Recognition of a GAF domain-containing protein by a minibinder

A surface that mixes exposed hydrocarbon with charge asks a partner to cover its nonpolar groups while compensating any polar groups that lose their water. The site on this GAF domain-containing protein from Gluconobacter thailandicus posed that problem, with aromatic, acidic and basic residues on loops beside a partly hydrophobic patch of strands.

Target sequence: MYTSASELQVAHSLAASGQPETGFFEIAKAFSKRPGFRLFTILRYDPAAALIRRIWTSHETEYPVGGAKPVSDTPWTRQVLESGLPYVGRNSEDIRSVFFDHELIASLGCASVLNLPVRWDGKIIGSLNLLHEAHHYDDVDPAELAIFVQMAIAGLNAVNLSSYG

Starting minibinder, 81 residues: MTAAEQLRRMAELAERLPAGDQAASDEWDRLAARLQDSDEIQDVFRRFGPDAADEAEPYFAERDGSSDGSIAEAFQYLPRI

Predicted complex (target, then binder):
């Protein structure tokens, strides 16, 4: 088994200053090559407080980093944030059924989504969210992305949602 | 029901959801399904972005009605990326 150049680049970036931005940027760069995205966001999740916050975005204008907000109990939150299972929305109808901002998503040319939960010490602490044209993620194996998902832990732990509010 | 009325009802129901009230959860889900295609909800997201709860309150407030924060509260719970 070979460690990819992208894996080494992200791993080395974690030693550099400017965290968590430096590490998150290199993860985004790796994901832009494989599996690709038109929109990428990172959400920080605090399960004890039931709060979630966007802490990184590829599109600051349309999807800026933001304040903490409550998490509702939906099939999506149970799958991704409680059970820690990835979600794939294959087309615009799937996205519309889950996300209320579905027209804003569509305006960026996005019609599919891959949500990758990040687990640390048995708890889900965030998610990495990739969006692209319809069916882009149909054949993606989340296990192939797992090392990048795990390398997000350091940056996610650097963010304390309770200090926001 | 208008979108504003639906959001205010959802804010009332939110107080019962932590207790596992299934009737409240079922009504919440039905209201949420009706709001998924609300032109007004989509206009708020388009104009003010995904974190626009504070902007949603005046957007939906009637001219002479009170603004009690219930629309902003309900809006905070709408799932979004």
């Amino acid at each position: 088994m070979y460690t990819s150049a992208s894996e080494l680049q992200v791993a080395h970036s974690l030693a550099a200053s400017g965290q968590p931005e430096t590490g998150f940027f290199e993860i985004a760069k790796a994901f832009s090559k494989r599996p690709g995205f038109r929109l990428f966001t990172i959400l920080r999740y605090d399960p004890a407080a039931a709060l979630i916050r966007r802490i990184w975005t590829s599109h600051e204008t349309e999807y800026p980093v933001g304040g903490a907000k409550p998490v509702s109990d939906t099939p999506w939150t149970r799958q991704v944030l409680e059970s820690g299972l990835p979600y794939v929305g294959r087309n615009s109808e799937d996205i519309r059924s889950v996300f209320f901002d579905h027209e804003l998503i569509a305006s960026l040319g996005c019609a599919s989504v891959l949500n990758l939960p990040v687990r640390w010490d048995g708890k889900i602490i965030g998610s990495l969210n990739l969006l692209h044209e319809a069916h882009h993620y149909d054949d993606v194996d989340p296990a192939e992305l797992a090392i990048f998902v795990q390398m997000a832990i350091a940056g996610l732990n650097a963010v304390n949602l309770s200090s926001y509010g | 029901m208008t979108a504003a009325e639906q959001l205010r009802r959802m804010a009332e129901l939110a107080e019962r959801l932590p207790a596992g009230d299934q009737a409240a959860s079922d009504e919440w889900d039905r209201l949420a399904a009706r709001l998924q295609d609300s032109d007004e909800i989509q206009d708020v997201f388009r104009r003010f972005g995904p974190d626009a709860a504070d902007e949603a309150e005046p957007y939906f407030a009637e001219r002479d009605g009170s603004s009690d924060g219930s629309i902003a509260e309900a809006f905070q719970y709408l799932p979004r990326i």

All structures and effects described here were computed, and none was measured by experiment.

In the starting model, the binder's second and third helices met the target between R96 and E103. A binder loop carrying P50 and D51 faced target R54, Y63, P64 and K69, while the fifth helix and the tail ran from target P70 past F100 to the strands. Each trial made one substitution in the running best.

The first trial made Y77→W in the binder's fifth helix, and the predicted outcome was a gain of affinity. Tyrosine had rested against target P70 and S72, with a hydrogen bond from its backbone to S72. Tryptophan preserved these contacts and also reached V71, so its larger ring probably covered this target loop more fully. The substitution was carried forward.

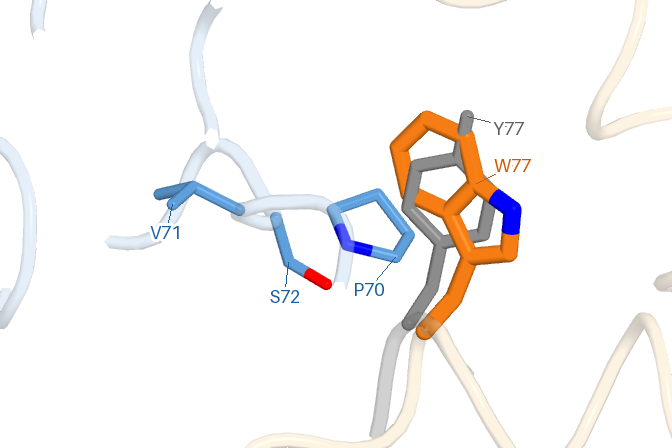
Y77→W beside target P70, V71 and S72, with the old side chain in gray, the new one in orange and target residues in blue. These views use one predicted model apiece and draw its polar contacts as dashes; the text goes by what most predictions agree on, which may be fewer bonds.

Binding after I81→K, at the binder's C-terminus, was predicted to be far weaker. Isoleucine had lain among target Y63, F99, I105, N129 and L131, its backbone hydrogen-bonded to R54 and D101. The lysine variant could not be placed reliably, plausibly because a charged amine is costly to bury in such largely nonpolar surroundings. I81 stayed.

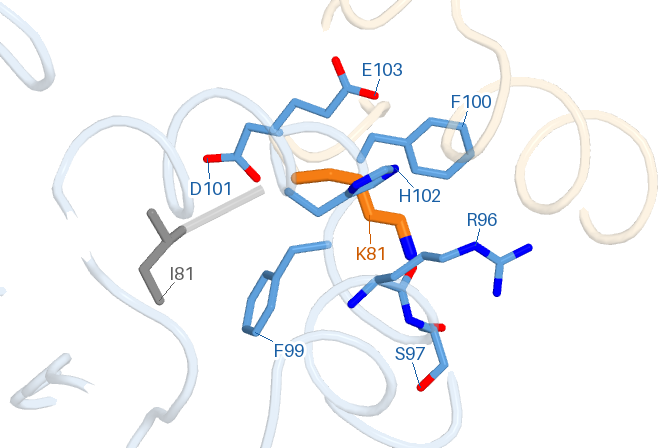
I81→K laid onto the earlier design's pose, near target R96, S97 and F99 through E103.

The R80→Y variant, altered in the tail, was expected to leave the binder much less able to bind. Both residues touched target K69 and D101, and tyrosine removed a positive charge from beside K69. The backbones of binder Q76 and L78 gained hydrogen bonds to that lysine, while binder D51 lost its salt bridge to it. The rigid ring may have fitted poorly here, though these exchanges hardly explained so large a loss. R80 was retained.

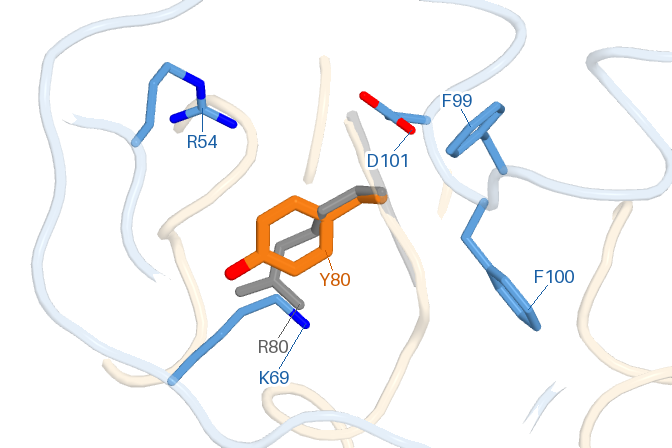
R80→Y with target R54, K69, F99, F100 and D101.

For P50→L, in the loop after the binder's third helix, the predicted outcome was a large loss of affinity. Proline had sat against target Y63, and with leucine no dependable binding arrangement emerged. Since both are nonpolar, a likely difficulty was the extra room needed by leucine's branched side chain. The running best was unchanged.

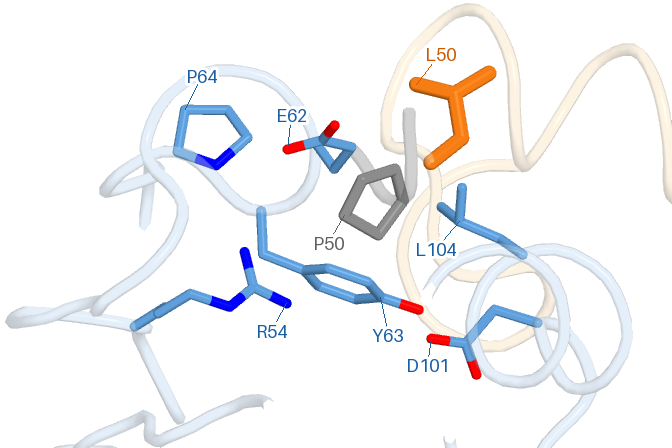
P50→L superimposed on the earlier design's pose, with target R54, E62, Y63, P64, D101 and L104.

Binding after P79→F, in the tail, was computed to be much weaker. Proline had lain against target F100, and their backbones had shared a hydrogen bond. The phenylalanine variant had no trustworthy position on the target. Proline restricts backbone rotation, so it may have held the tail in a shape suited to that bond, which a bulkier, less constrained residue would not. P79 was kept.

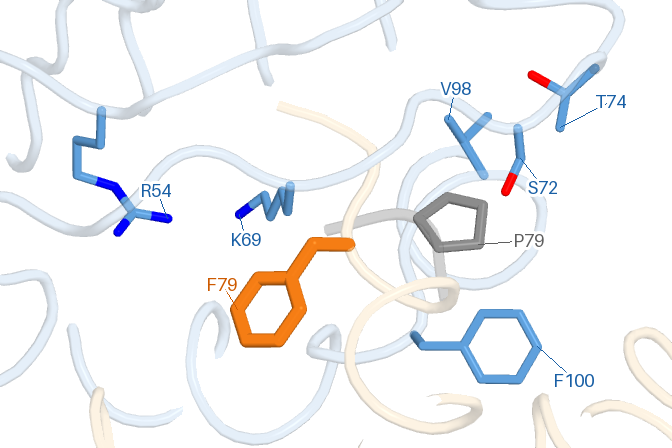
P79→F laid onto the earlier design's pose, with target R54, K69, S72, T74, V98 and F100.

The P50→W variant was predicted to leave the binder far less able to engage the target. Where proline had met target Y63, tryptophan gave a complex too uncertain for contacts to be assigned. Together with the leucine result, this suggested that the binder loop had little space for bulk, whether aliphatic or aromatic. The substitution was dropped.

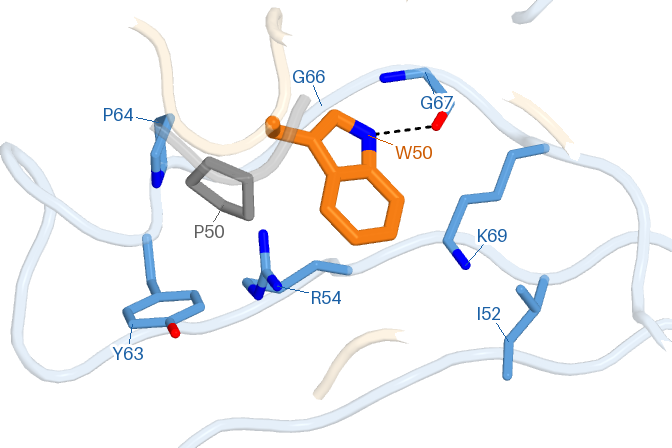
P50→W with target residues including R54, Y63, P64 and K69.

For A32→M, in the binder's second helix, the prediction was a gain of affinity. Both side chains contacted target F100, but the longer, flexible methionine may have fitted the ring more closely. Elsewhere, binder P50 gained contact with target R54 and P64, and the backbone of binder I81 formed a hydrogen bond to target T41. Although binder D51 lost its salt bridge to target K69, this variant became the running best.

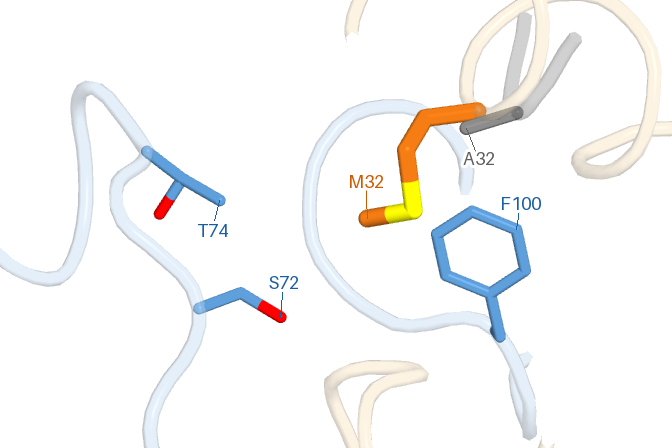
A32→M with target S72, T74 and F100.

Modelled binding after S66→R was about the same. Neither serine nor arginine made a lasting contact with the target from this binder loop, so the added length and charge presumably remained in solvent. The running best kept S66.

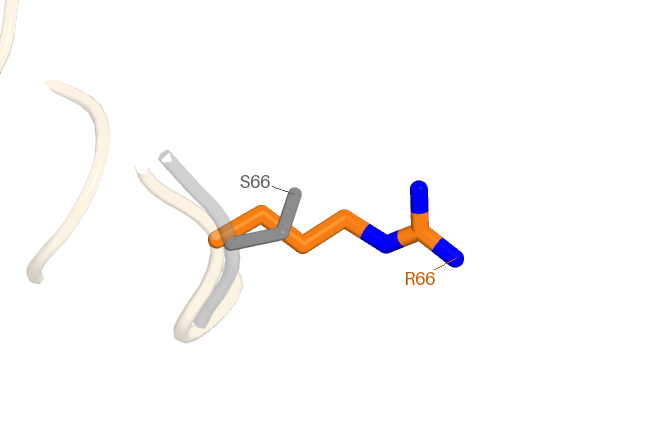
S66→R, with no target residue near enough to be drawn.

The P50→Q variant was expected to be much less able to bind. In the running best, this loop proline touched target R54, Y63, P64 and L104, whereas glutamine touched only P64. The salt bridge from binder D51 to target R54 disappeared, as did the hydrogen bond from binder I81 to target T41. A longer side chain, even a polar one, appeared to unseat the loop, and it was not adopted.

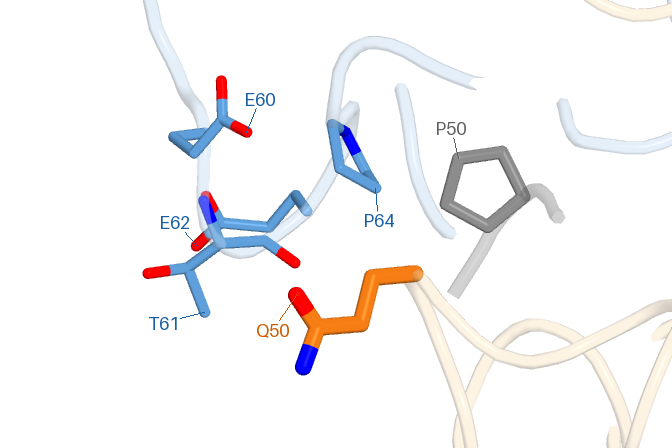
P50→Q with the old binder laid onto the new pose, beside target E60, T61, E62 and P64.

For L35→Y, in the second helix, the computed outcome was a large loss of affinity. Leucine had only grazed target F100, and tyrosine did no more. However, binder P50 lost contact with target R54, and binder I81 lost its hydrogen bond to target T41. These remote effects suggested that the larger ring disturbed the binder's own packing, although the contacts did not establish a cause. L35 remained.

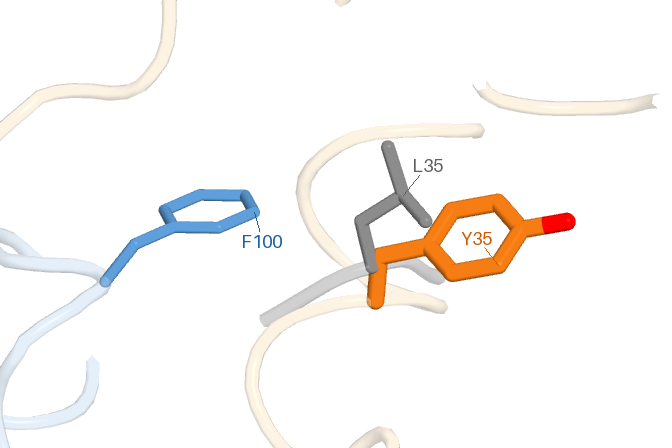
L35→Y with target F100.

Binding after Q76→A, in the fifth helix, was predicted to be essentially unchanged. Glutamine had leaned on target K69 and P70, while alanine reached only P70. The amide and the contact with K69 therefore seemed to contribute little. The running best retained Q76.

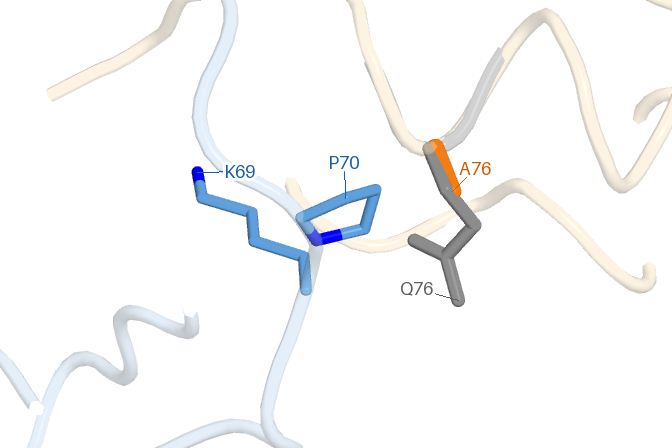
Q76→A with target K69 and P70.

The R80→Q variant was expected to leave the binder about as able to bind as before. Glutamine kept the tail's contact with target D101 but gave up both the contact with K69 and the like charge beside it, and binder D51 regained its salt bridge to K69. A positive charge thus appeared dispensable here, which pointed to shape as the likelier trouble with tyrosine. R80 stayed.

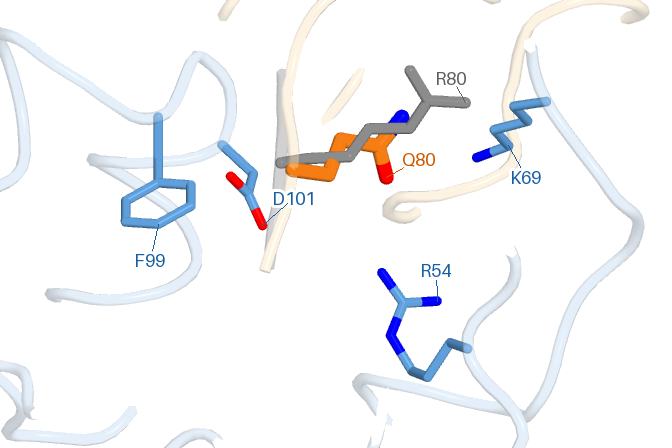
R80→Q with target R54, K69, F99 and D101.

For P50→A, the predicted outcome was a gain of affinity. Of proline's contacts with target R54, Y63, P64 and L104, alanine kept only Y63, but its backbone formed a hydrogen bond with that of target E62. Binder D51 now touched target P64 and recovered its salt bridge to K69, binder I81 settled against target T41, and the charge of binder R80 no longer lay close to K69.

Alanine has the backbone NH that proline lacks. So do leucine, tryptophan and glutamine, so it was probably alanine's small size that let the loop approach closely enough to pair with the target backbone. This variant became the running best.

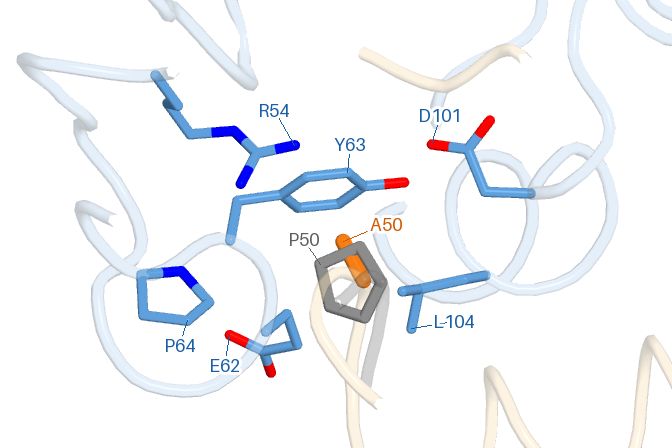
P50→A with target R54, E62, Y63, P64, D101 and L104.

Binding after Q36→R, in the second helix, was computed to be about the same. Arginine preserved glutamine's hydrogen bond to the backbone of target R96, its contact with F100 and its own backbone bond to H102. It added a hydrogen bond to the S97 backbone and lay along R96 and S97, while binder I81 lost contact with target T41. The cost of ordering a long, charged side chain may have offset the additions. Q36 was kept.

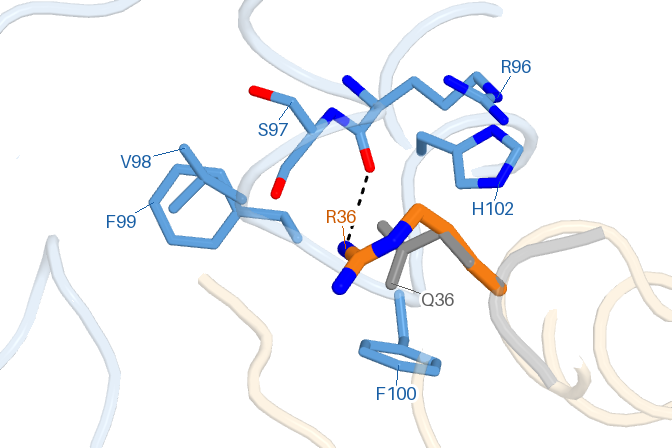
Q36→R with target R96 through F100 and H102.

The I71→V variant, altered in the fifth helix, was predicted to be about equally able to bind. Neither residue had a persistent contact with the target, and the helix apparently tolerated the shorter side chain. Binder Q36 gained contact with target R96 without evident benefit, and I71 remained.

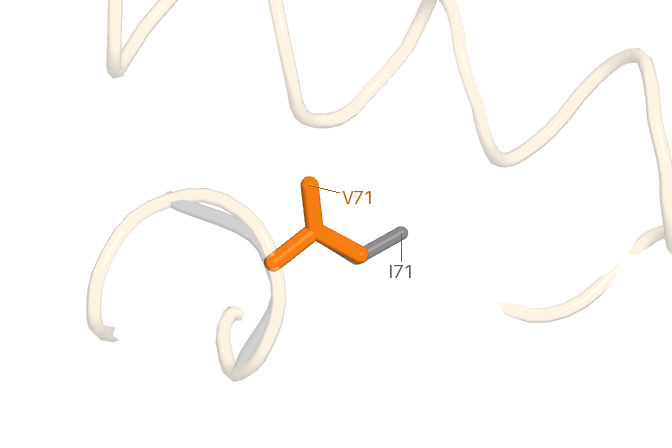
I71→V, with no target residue close enough to appear.

For I81→L, at the end of the tail, the prediction was no appreciable change in affinity. Leucine kept the backbone hydrogen bonds to target R54 and D101 and the contacts with Y63, I105 and L131, exchanging T41 and F99 for L39 and N129. In contrast to lysine, either branched hydrocarbon seemed to suit this pocket. I81 was retained.

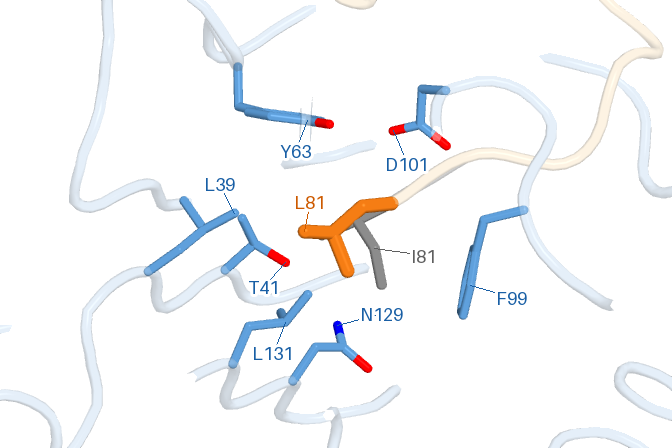
I81→L with target L39, T41, Y63, F99, D101, N129 and L131.

The best design overall combined A32→M, P50→A and Y77→W. It was predicted to bind far better than the starting design, and its interface was modelled with confidence.

Final sequence: MTAAEQLRRMAELAERLPAGDQAASDEWDRLMARLQDSDEIQDVFRRFGADAADEAEPYFAERDGSSDGSIAEAFQWLPRI

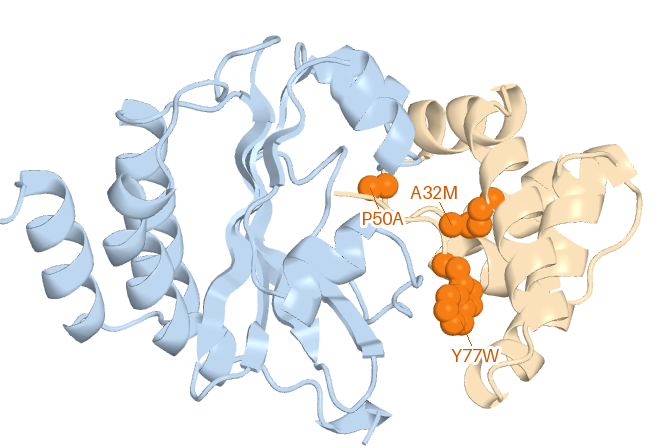
The whole final complex, with the target in pale blue, the binder in pale orange and the substituted side chains M32, A50 and W77 as orange spheres.

The predictions favored a binder that surrounded target F100, here through M32, Q36, F45, L78 and P79, and ended in a branched hydrophobic residue against target Y63, I105 and L131. They preferred a broad ring at binder position 77, over target P70 to S72, and a small residue with a free backbone NH at position 50. Polar contacts completed the modelled interface, although these were not tested directly: binder D37 paired with target R96, binder R46 with target E103, and binder D51 with target R54 and K69, while binder Q42 hydrogen-bonded to target F100, H102 and E103.

On the binder, the predictions disfavored lysine at position 81, long or bulky side chains at 50, phenylalanine in place of P79, and tyrosine at 35 or 80. They were indifferent to the substitutions tried at 36, 66, 71 and 76. Added size was favored where it could lie against target F100 or the P70 loop from positions 32 and 77, and compact residues were favored where the two backbones met.